# A nanobody against the helical face of a DUF3848 protein

The most distinctive residue of this site was a tryptophan, a broad aromatic side chain on a helical surface that also carried acidic, basic and small residues. It belonged to the target, a DUF3848 domain-containing protein from Eubacteriales.

Target sequence: MDTKELNEKLLKQMRDEQDHYREWLVSLSPEDILHHAYEYAVREDILASLGWMDLEDNLAQTLLDCDKPLQDIYDRWENLETSYMEIIWDTIQQQAKDAEKLKENDEMTM

Starting nanobody (VHH) sequence: EVQLVESGGGLVRAGGSLRLSCAASLRSSSLSTLASGWFRQDPGKEREFVAAIYSTGGSTSYPDSVKGRFTISKDNARNAVYLQMNNLKPEDTAVYYCAVMAKRYGTTETETYWGQGTQVTVSS

In silico complex, binder last:
């Protein structure tokens, strides 16, 4: 099995894992579904990454041998220490500053 | 379902820059919920992954061959994806394709949708 075929097999297995997760989600109340929205979106991004980039054969095979590789990857992602909230805060500030400048310009040109 | 049109290709000298654009026409969704990317292809070779931008947090991916020189971005309001290519080398010469990963309407199957491609030629 070449690298491309091995990675396609891994992706199919992980999409099956995601399909079972989605079936469970839709069994919940609408409010409870919202509590899982972030996890669902990140899982979709993990799948997209594997759809466009191939792992080396040994890594792809290792994940194929795991019971729930998609869940394992998400759990690792969730536990990473990142600057995510700092980026969110900087984005909030920059958007407010840009909006303030636009409002000032409109008032000056009236 | 998804139609993609690339532009911005052309002839440039080594060390130069180009900015590629991809206009997406989406039936029922926005680029904000989809992974978008760029691939390139030399004649007689398979398509090579160049860049991806994902739906969560604007995360991006690049192979080592272009990392630090190419930057992918998107404008969700305009349904557009961009590739800024700096410090171009002759080996970057290829047809560049825009790509979007989306589910077919009425199914759970995910497909990659491709544009028609735009030629980039880097002269030494």
């Amino acid at each position: 099995m070449d690298t491309k075929e091995l990675n396609e097999k891994l992706l199919k297995q992980m999409r099956d894992e995601q399909d079972h997760y989605r079936e469970w989600l839709v069994s919940l109340s609408p409010e409870d579904i919202l509590h899982h929205a972030y996890e669902y979106a990140v899982r979709e991004d993990i799948l997209a990454s594997l759809g466009w980039m191939d792992l080396e054969d040994n890594l792809a095979q290792t994940l194929l041998d795991c019971d729930k590789p998609l869940q394992d990857i998400y759990d690792r992602w969730e536990n990473l220490e990142t600057s995510y909230m700092e980026i969110i805060w900087d984005t909030i500030q920059q958007q407010a500053k840009d909006a303030e400048k636009l409002k000032e310009n409109d008032e000056m040109t009236m | 379902e998804v139609q993609l049109v690339e532009s911005g290709g052309g002839l440039v000298r080594a060390g130069g820059s180009l900015r590629l654009s991809c206009a997406a026409s989406l039936r029922s969704s926005s680029l904000s919920t989809l992974a978008s990317g760029w691939f390139r292809q030399d004649p007689g070779k398979e398509r090579e992954f160049v860049a991806a931008i994902y739906s969560t947090g604007g995360s991006t991916s690049y192979p080592d061959s272009v990392k630090g020189r190419f930057t992918i971005s998107k404008d969700n309001a305009r349904n557009a994806v961009y590739l800024q290519m700096n410090n171009l080398k002759p080996e970057d010469t290829a047809v560049y394709y825009c790509a979007v990963m989306a589910k077919r309407y009425g199914t759970t199957e995910t497909e990659t949708y491709w544009g028609q491609g735009t030629q980039v030629t880097v002269s030494s």

All structures and binding effects described here were computed, and none was checked by experiment. Each candidate made two replacements in the template, meaning the best design up to that point. Residues are numbered sequentially along each chain, without an antibody numbering scheme.

## The binding loops and the target's helices

The first candidate put threonine in place of Ser28 in CDR1 and lysine in place of Met101 in CDR3. Against the target, it was predicted to perform worse than the starting design. Neither nanobody could be placed reliably on the target, so contacts offered no explanation.

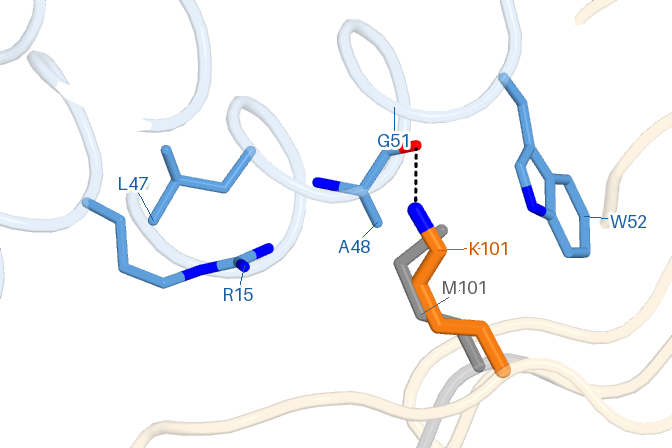
Lysine in place of Met101, with target Arg15, Leu47, Ala48, Gly51 and Trp52; close-ups show the old side chain in gray, the new in orange and target residues in blue. These views use one predicted model apiece and draw its polar contacts as dashes; some don't hold up in repeat predictions, and the text doesn't count them.

Next came glutamine in place of Tyr54 in CDR2 and proline in place of Thr110 in CDR3. Modelled binding fell short of the starting design's. The binding geometry was again uncertain, and the start remained the template.

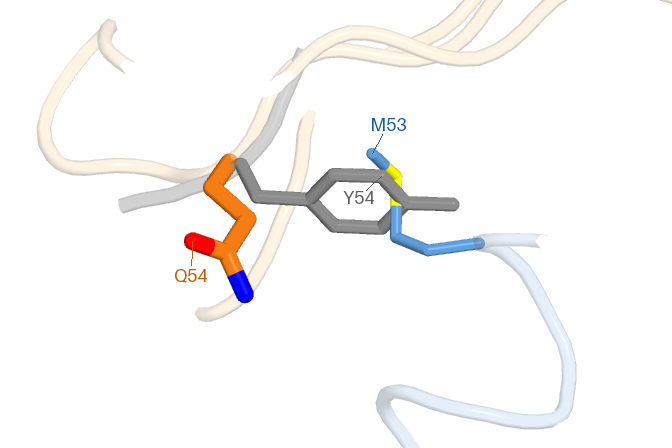
Glutamine in place of Tyr54, with target Met53 and the old binder laid onto the new pose.

Methionine in place of Gly57 in CDR2, with arginine in place of Lys103 in CDR3, appeared to boost predicted binding. The nanobody now took up a credible position, with Met57 against target Tyr38 and Arg103 in a salt bridge with target Glu44. A flexible nonpolar chain suits an aromatic ring, and arginine pairs well with a carboxylate, so either could have helped. Both entered the template.

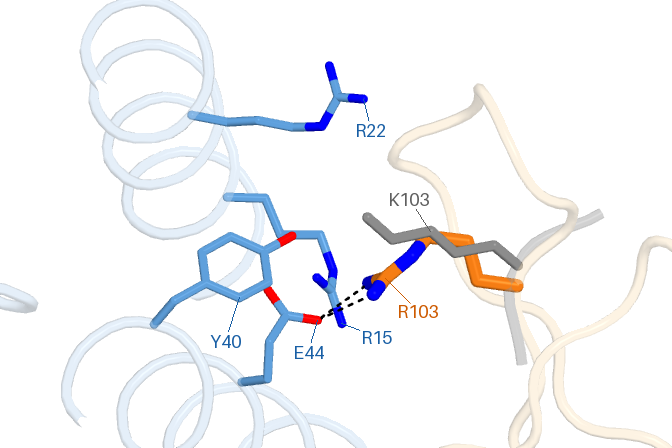
Arginine in place of Lys103, with target Arg15, Arg22, Tyr40 and Glu44.

## Around target Asp45 and Asp19

For glutamine in place of Thr56 in CDR2 and valine in place of Thr110 in CDR3, the prediction was greatly improved binding. Thr56 had rested on target Ala41 and Asp45, hydrogen-bonding to the latter. The longer Gln56 also reached target Glu44, and bonded to Asp45 through its backbone. Val110 settled against target Arg15, which threonine had only grazed, and binder Tyr54 gained contact with Asp45. Closer packing in both loops probably contributed, and both replacements were kept.

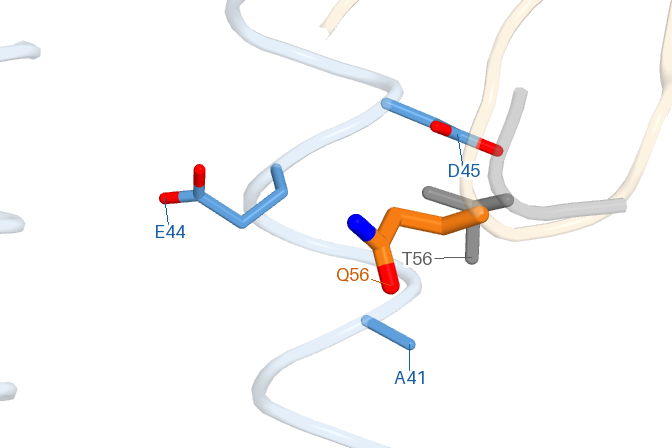
Glutamine in place of Thr56, with target Ala41, Glu44 and Asp45.

A CDR2 candidate with phenylalanine in place of Tyr54 and glutamate in place of Ser55 was predicted to perform on par with the template. Phe54 kept the ring's contacts with target Asp45, Ala48 and Ser49 and added Met53, while position 55 still only brushed Asp45. This suggested that the tyrosine hydroxyl was dispensable. The template stayed as it was.

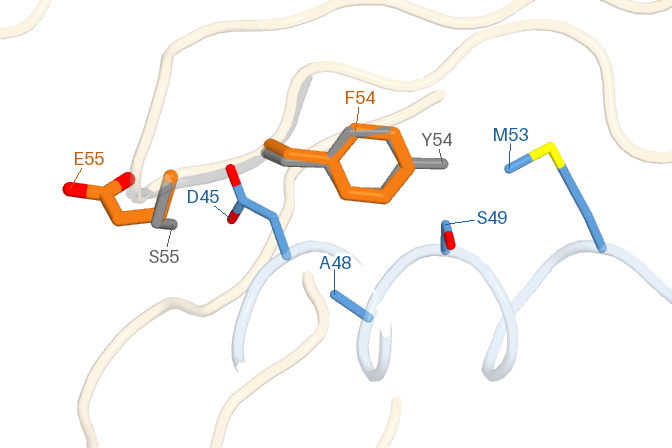
Phenylalanine in place of Tyr54 and glutamate in place of Ser55, with target Asp45, Ala48, Ser49 and Met53.

With glutamine in place of Ser36 in CDR1 and arginine in place of Thr108 in CDR3, computed binding surpassed the template's. Position 36 stayed at the fringe of target Trp52. Where Thr108 had simply leaned on target Asp19, Arg108 formed a salt bridge, and it also lay against target Arg22 despite their shared charge. Binder Arg103 was no longer close to Arg22. The new charge pair seemed the likelier cause, though it was not tested alone, and both replacements were carried forward.

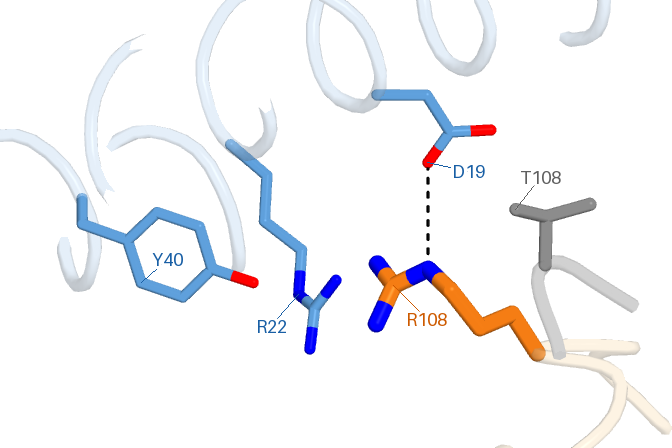
Arginine in place of Thr108, with target Asp19, Arg22 and Tyr40.

## Around target Ala48, Trp52 and Met53

Phenylalanine in place of Gly37 in CDR1, with valine in place of Tyr54 in CDR2, appeared to compromise predicted binding severely. Gly37 had lain at the edge of target Trp52, and Tyr54 had covered target Asp45, Ala48 and Ser49. The candidate had no dependable pose, perhaps because of added bulk at 37, the missing ring at 54, or both.

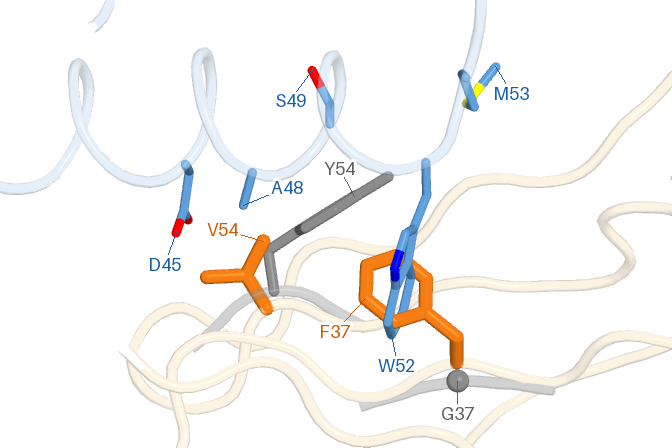
Valine in place of Tyr54 and phenylalanine in place of Gly37, laid onto the earlier pose, with target Asp45, Ala48, Ser49, Trp52 and Met53.

In CDR3, methionine in place of Val100 and tyrosine in place of Met101 gave poorer modelled binding. Position 100 remained marginal to target Trp52. Tyr101 preserved methionine's packing on target Ala48, Gly51 and Trp52 and added a hydrogen bond to Arg15, so the local contacts did not explain the loss. The cost may have arisen at target Arg22, which lost its packing with binder Arg108 and again sat near the like charge of binder Arg103.

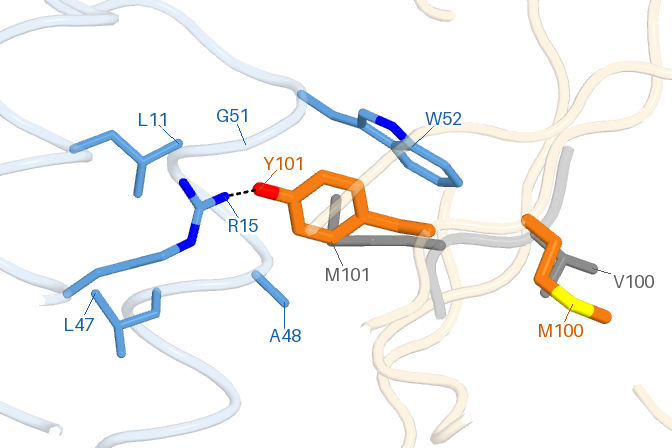
Tyrosine in place of Met101 and methionine in place of Val100, with target residues including Arg15, Ala48, Gly51 and Trp52.

The candidate with proline in place of Ser55 and lysine in place of Ser61, both in CDR2, was predicted to perform far worse than the template. Lys61 met target Met53 as serine had, but Pro55 lost serine's light contact with target Asp45. That aspartate also lost its packing with binder Tyr54 and its hydrogen bond from the Gln56 backbone. Proline restricts backbone geometry and may have distorted the loop.

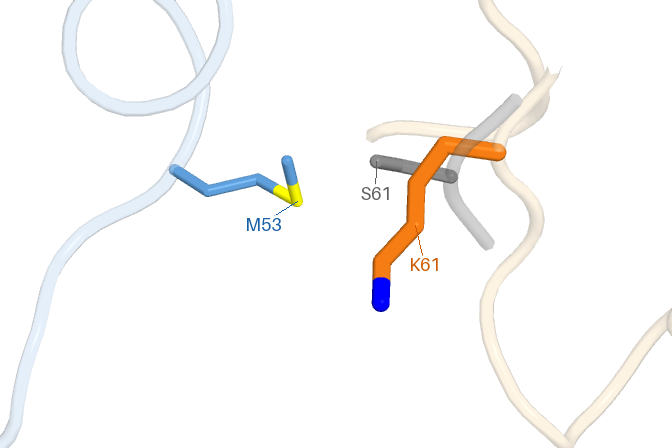
Lysine in place of Ser61, with target Met53.

## The charged patch at target Arg15, Asp19 and Arg22

With serine in place of Leu34 in CDR1 and phenylalanine in place of Arg108 in CDR3, predicted binding trailed the template's. Leu34 had skimmed target Glu44, Asp45 and Ala48, whereas serine reached only the last two. Phe108 lay against target Asp19 and Arg22 but could not form the salt bridge, and binder Arg103 came near Arg22. Packing alone seemed a poor substitute for charge pairing.

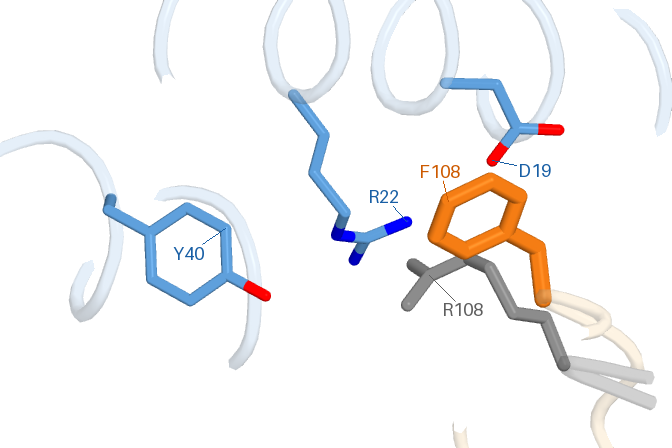
Phenylalanine in place of Arg108, with target Asp19, Arg22 and Tyr40.

Methionine in place of Ser61 in CDR2, with aspartate in place of Val110 in CDR3, appeared to weaken computed binding. Position 61 kept its contact with target Met53. Asp110 traded valine's packing on target Arg15 for a salt bridge, while binder Arg103 again approached target Arg22. A salt bridge must repay the cost of stripping water from both charges, and this one may not have.

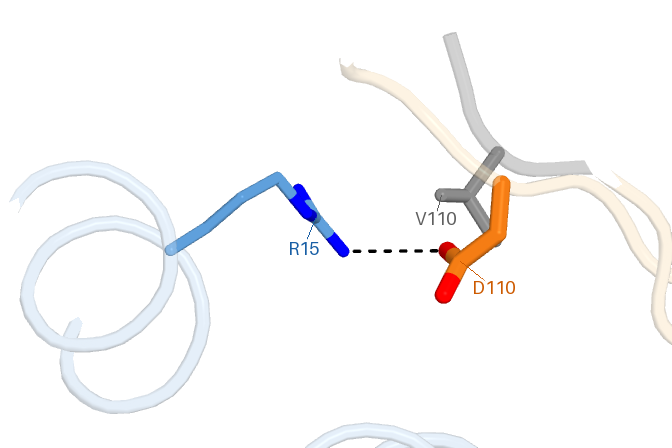
Aspartate in place of Val110, with target Arg15.

## Across the face from target Trp52 to Glu44 and Arg15

For leucine in place of Ala99 and tyrosine in place of Val100, both in CDR3, the prediction was much poorer binding. Leu99 still met target Trp52, but Tyr100 made no consistent contact, and binder Thr112 lost both its hydrogen bond and its packing with the tryptophan. Binder Arg108 gained a salt bridge to target Glu23 but left Arg22 unpacked. The larger side chains may have disturbed the fit around Trp52.

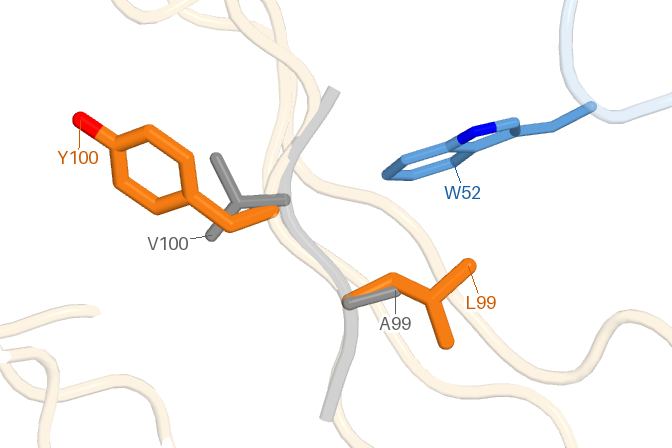
Leucine in place of Ala99 and tyrosine in place of Val100, with target Trp52.

A candidate with asparagine in place of Tyr54 in CDR2 and alanine in place of Arg103 in CDR3 performed far worse than the template in the modelling. It removed both the ring that covered target Asp45, Ala48 and Ser49 and the charge that paired with target Glu44. No reliable pose remained, and the two effects could not be separated.

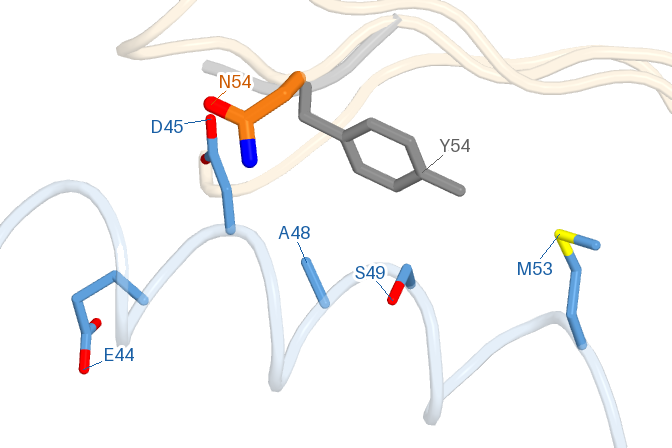
Asparagine in place of Tyr54, laid onto the earlier pose, with target Glu44, Asp45, Ala48, Ser49 and Met53.

With isoleucine in place of Gly58 in CDR2 and threonine in place of Val110 in CDR3, expected binding fell far below the template's. Position 58 hardly reached target Asp45 in either form, while Thr110 reduced the packing on target Arg15 to a glancing contact. Valine probably suited the nonpolar stem of that arginine better, although losing glycine's flexibility could also have mattered.

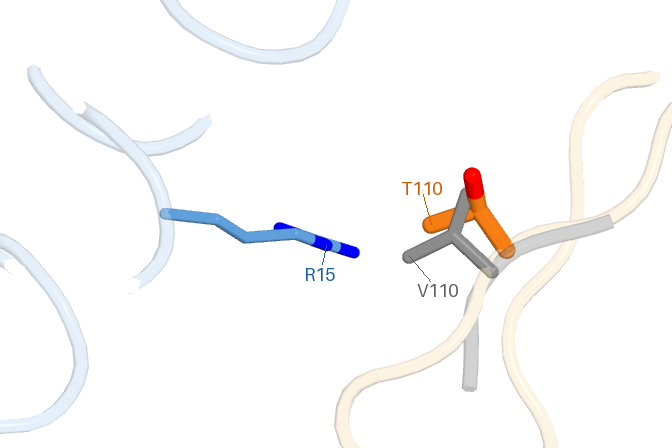
Threonine in place of Val110, with target Arg15.

In CDR2, asparagine in place of Tyr54 and tryptophan in place of Gln56 appeared to reduce predicted binding sharply. Asn54 hydrogen-bonded to target Ser49 and the Asp45 backbone but gave up packing on Ala48 and Ser49. Trp56 kept the backbone hydrogen bond while exchanging packing on target Asp45 for Tyr40. Binder Met57 and Ser59 gained contacts, and Arg108 left target Arg22. The added polar bonds apparently did not make up for the lost ring at 54 or the extra bulk at 56.

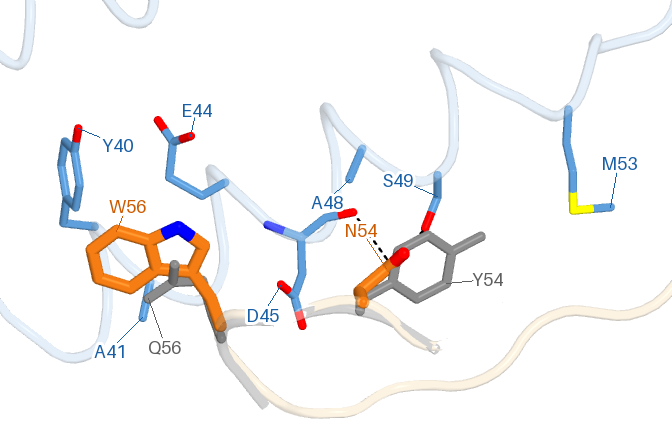
Tryptophan in place of Gln56 and asparagine in place of Tyr54, with target residues including Tyr40, Asp45, Ala48 and Ser49.

Methionine in place of Leu34 in CDR1 and lysine in place of Thr112 in CDR3 resulted in poorer computed binding. Met34 made firmer contact with target Ala48. Lys112 bonded to the backbone of target Gly51 but lacked threonine's hydrogen bond and packing with Trp52, a plausible source of the loss. Binder Arg103 also came near the like charge of target Arg15.

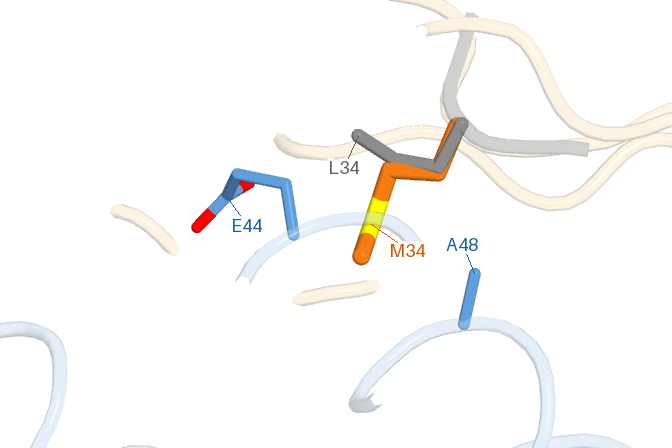
Methionine in place of Leu34, with target Glu44 and Ala48.

The CDR1 candidate with lysine in place of Leu34 and aspartate in place of Gly37 was predicted to perform far worse than the template. Leu34 had lightly touched target Glu44, Asp45 and Ala48, and Gly37 had bordered target Trp52. The new complex could not be modelled with confidence, possibly because charges fitted poorly at these positions.

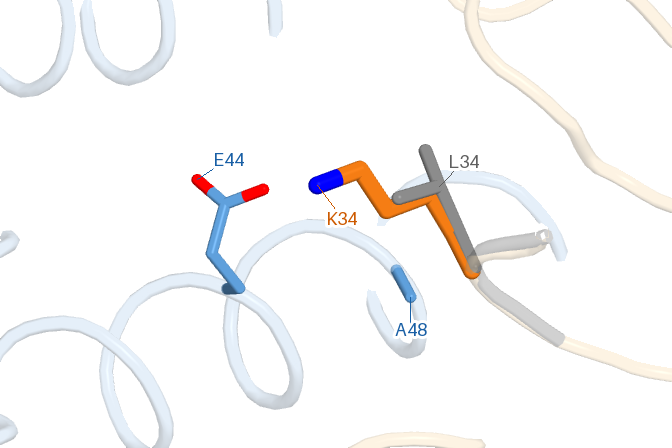
Lysine in place of Leu34, laid onto the earlier pose, with target Glu44 and Ala48.

## The whole interface

The best design was the sixth candidate, which differed from the start by Gln36, Gln56, Met57, Arg103, Arg108 and Val110. It was predicted to bind far better than the start, with moderate confidence in its interface.

Final sequence: EVQLVESGGGLVRAGGSLRLSCAASLRSSSLSTLAQGWFRQDPGKEREFVAAIYSQMGSTSYPDSVKGRFTISKDNARNAVYLQMNNLKPEDTAVYYCAVMARRYGTREVETYWGQGTQVTVSS

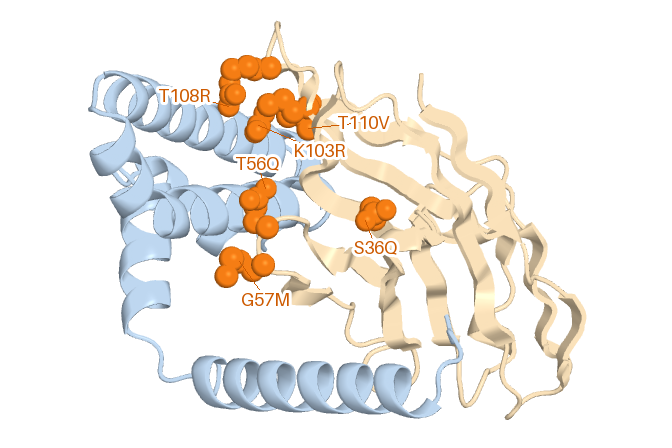
The final complex, with the target in pale blue, the binder in pale orange and side chains that differ from the start as orange spheres.

Because replacements came in pairs, preferences at single positions remained inferences. The predictions favored a largely nonpolar enclosure for target Trp52, formed by binder Ala35, Ala52, Ala99, Met101 and framework Phe39 and Phe49, with Thr112 supplying a hydrogen bond. In CDR2 they favored an aromatic ring at 54, plus glutamine at 56 and methionine at 57, whose side chains lay along the helix while their backbones bonded to target Asp45. In CDR3 they favored arginines at 103 and 108, facing target Glu44 and Asp19, and a small nonpolar side chain at 110 against target Arg15.

The changes to avoid, by the same predictions, were bulk or charge at binder position 37, larger residues at 99 to 101, proline at 55, isoleucine at 58 and lysine at 112. Trading established packing for a new polar bond at 54, 110 or 112 was accompanied each time by poorer predicted binding.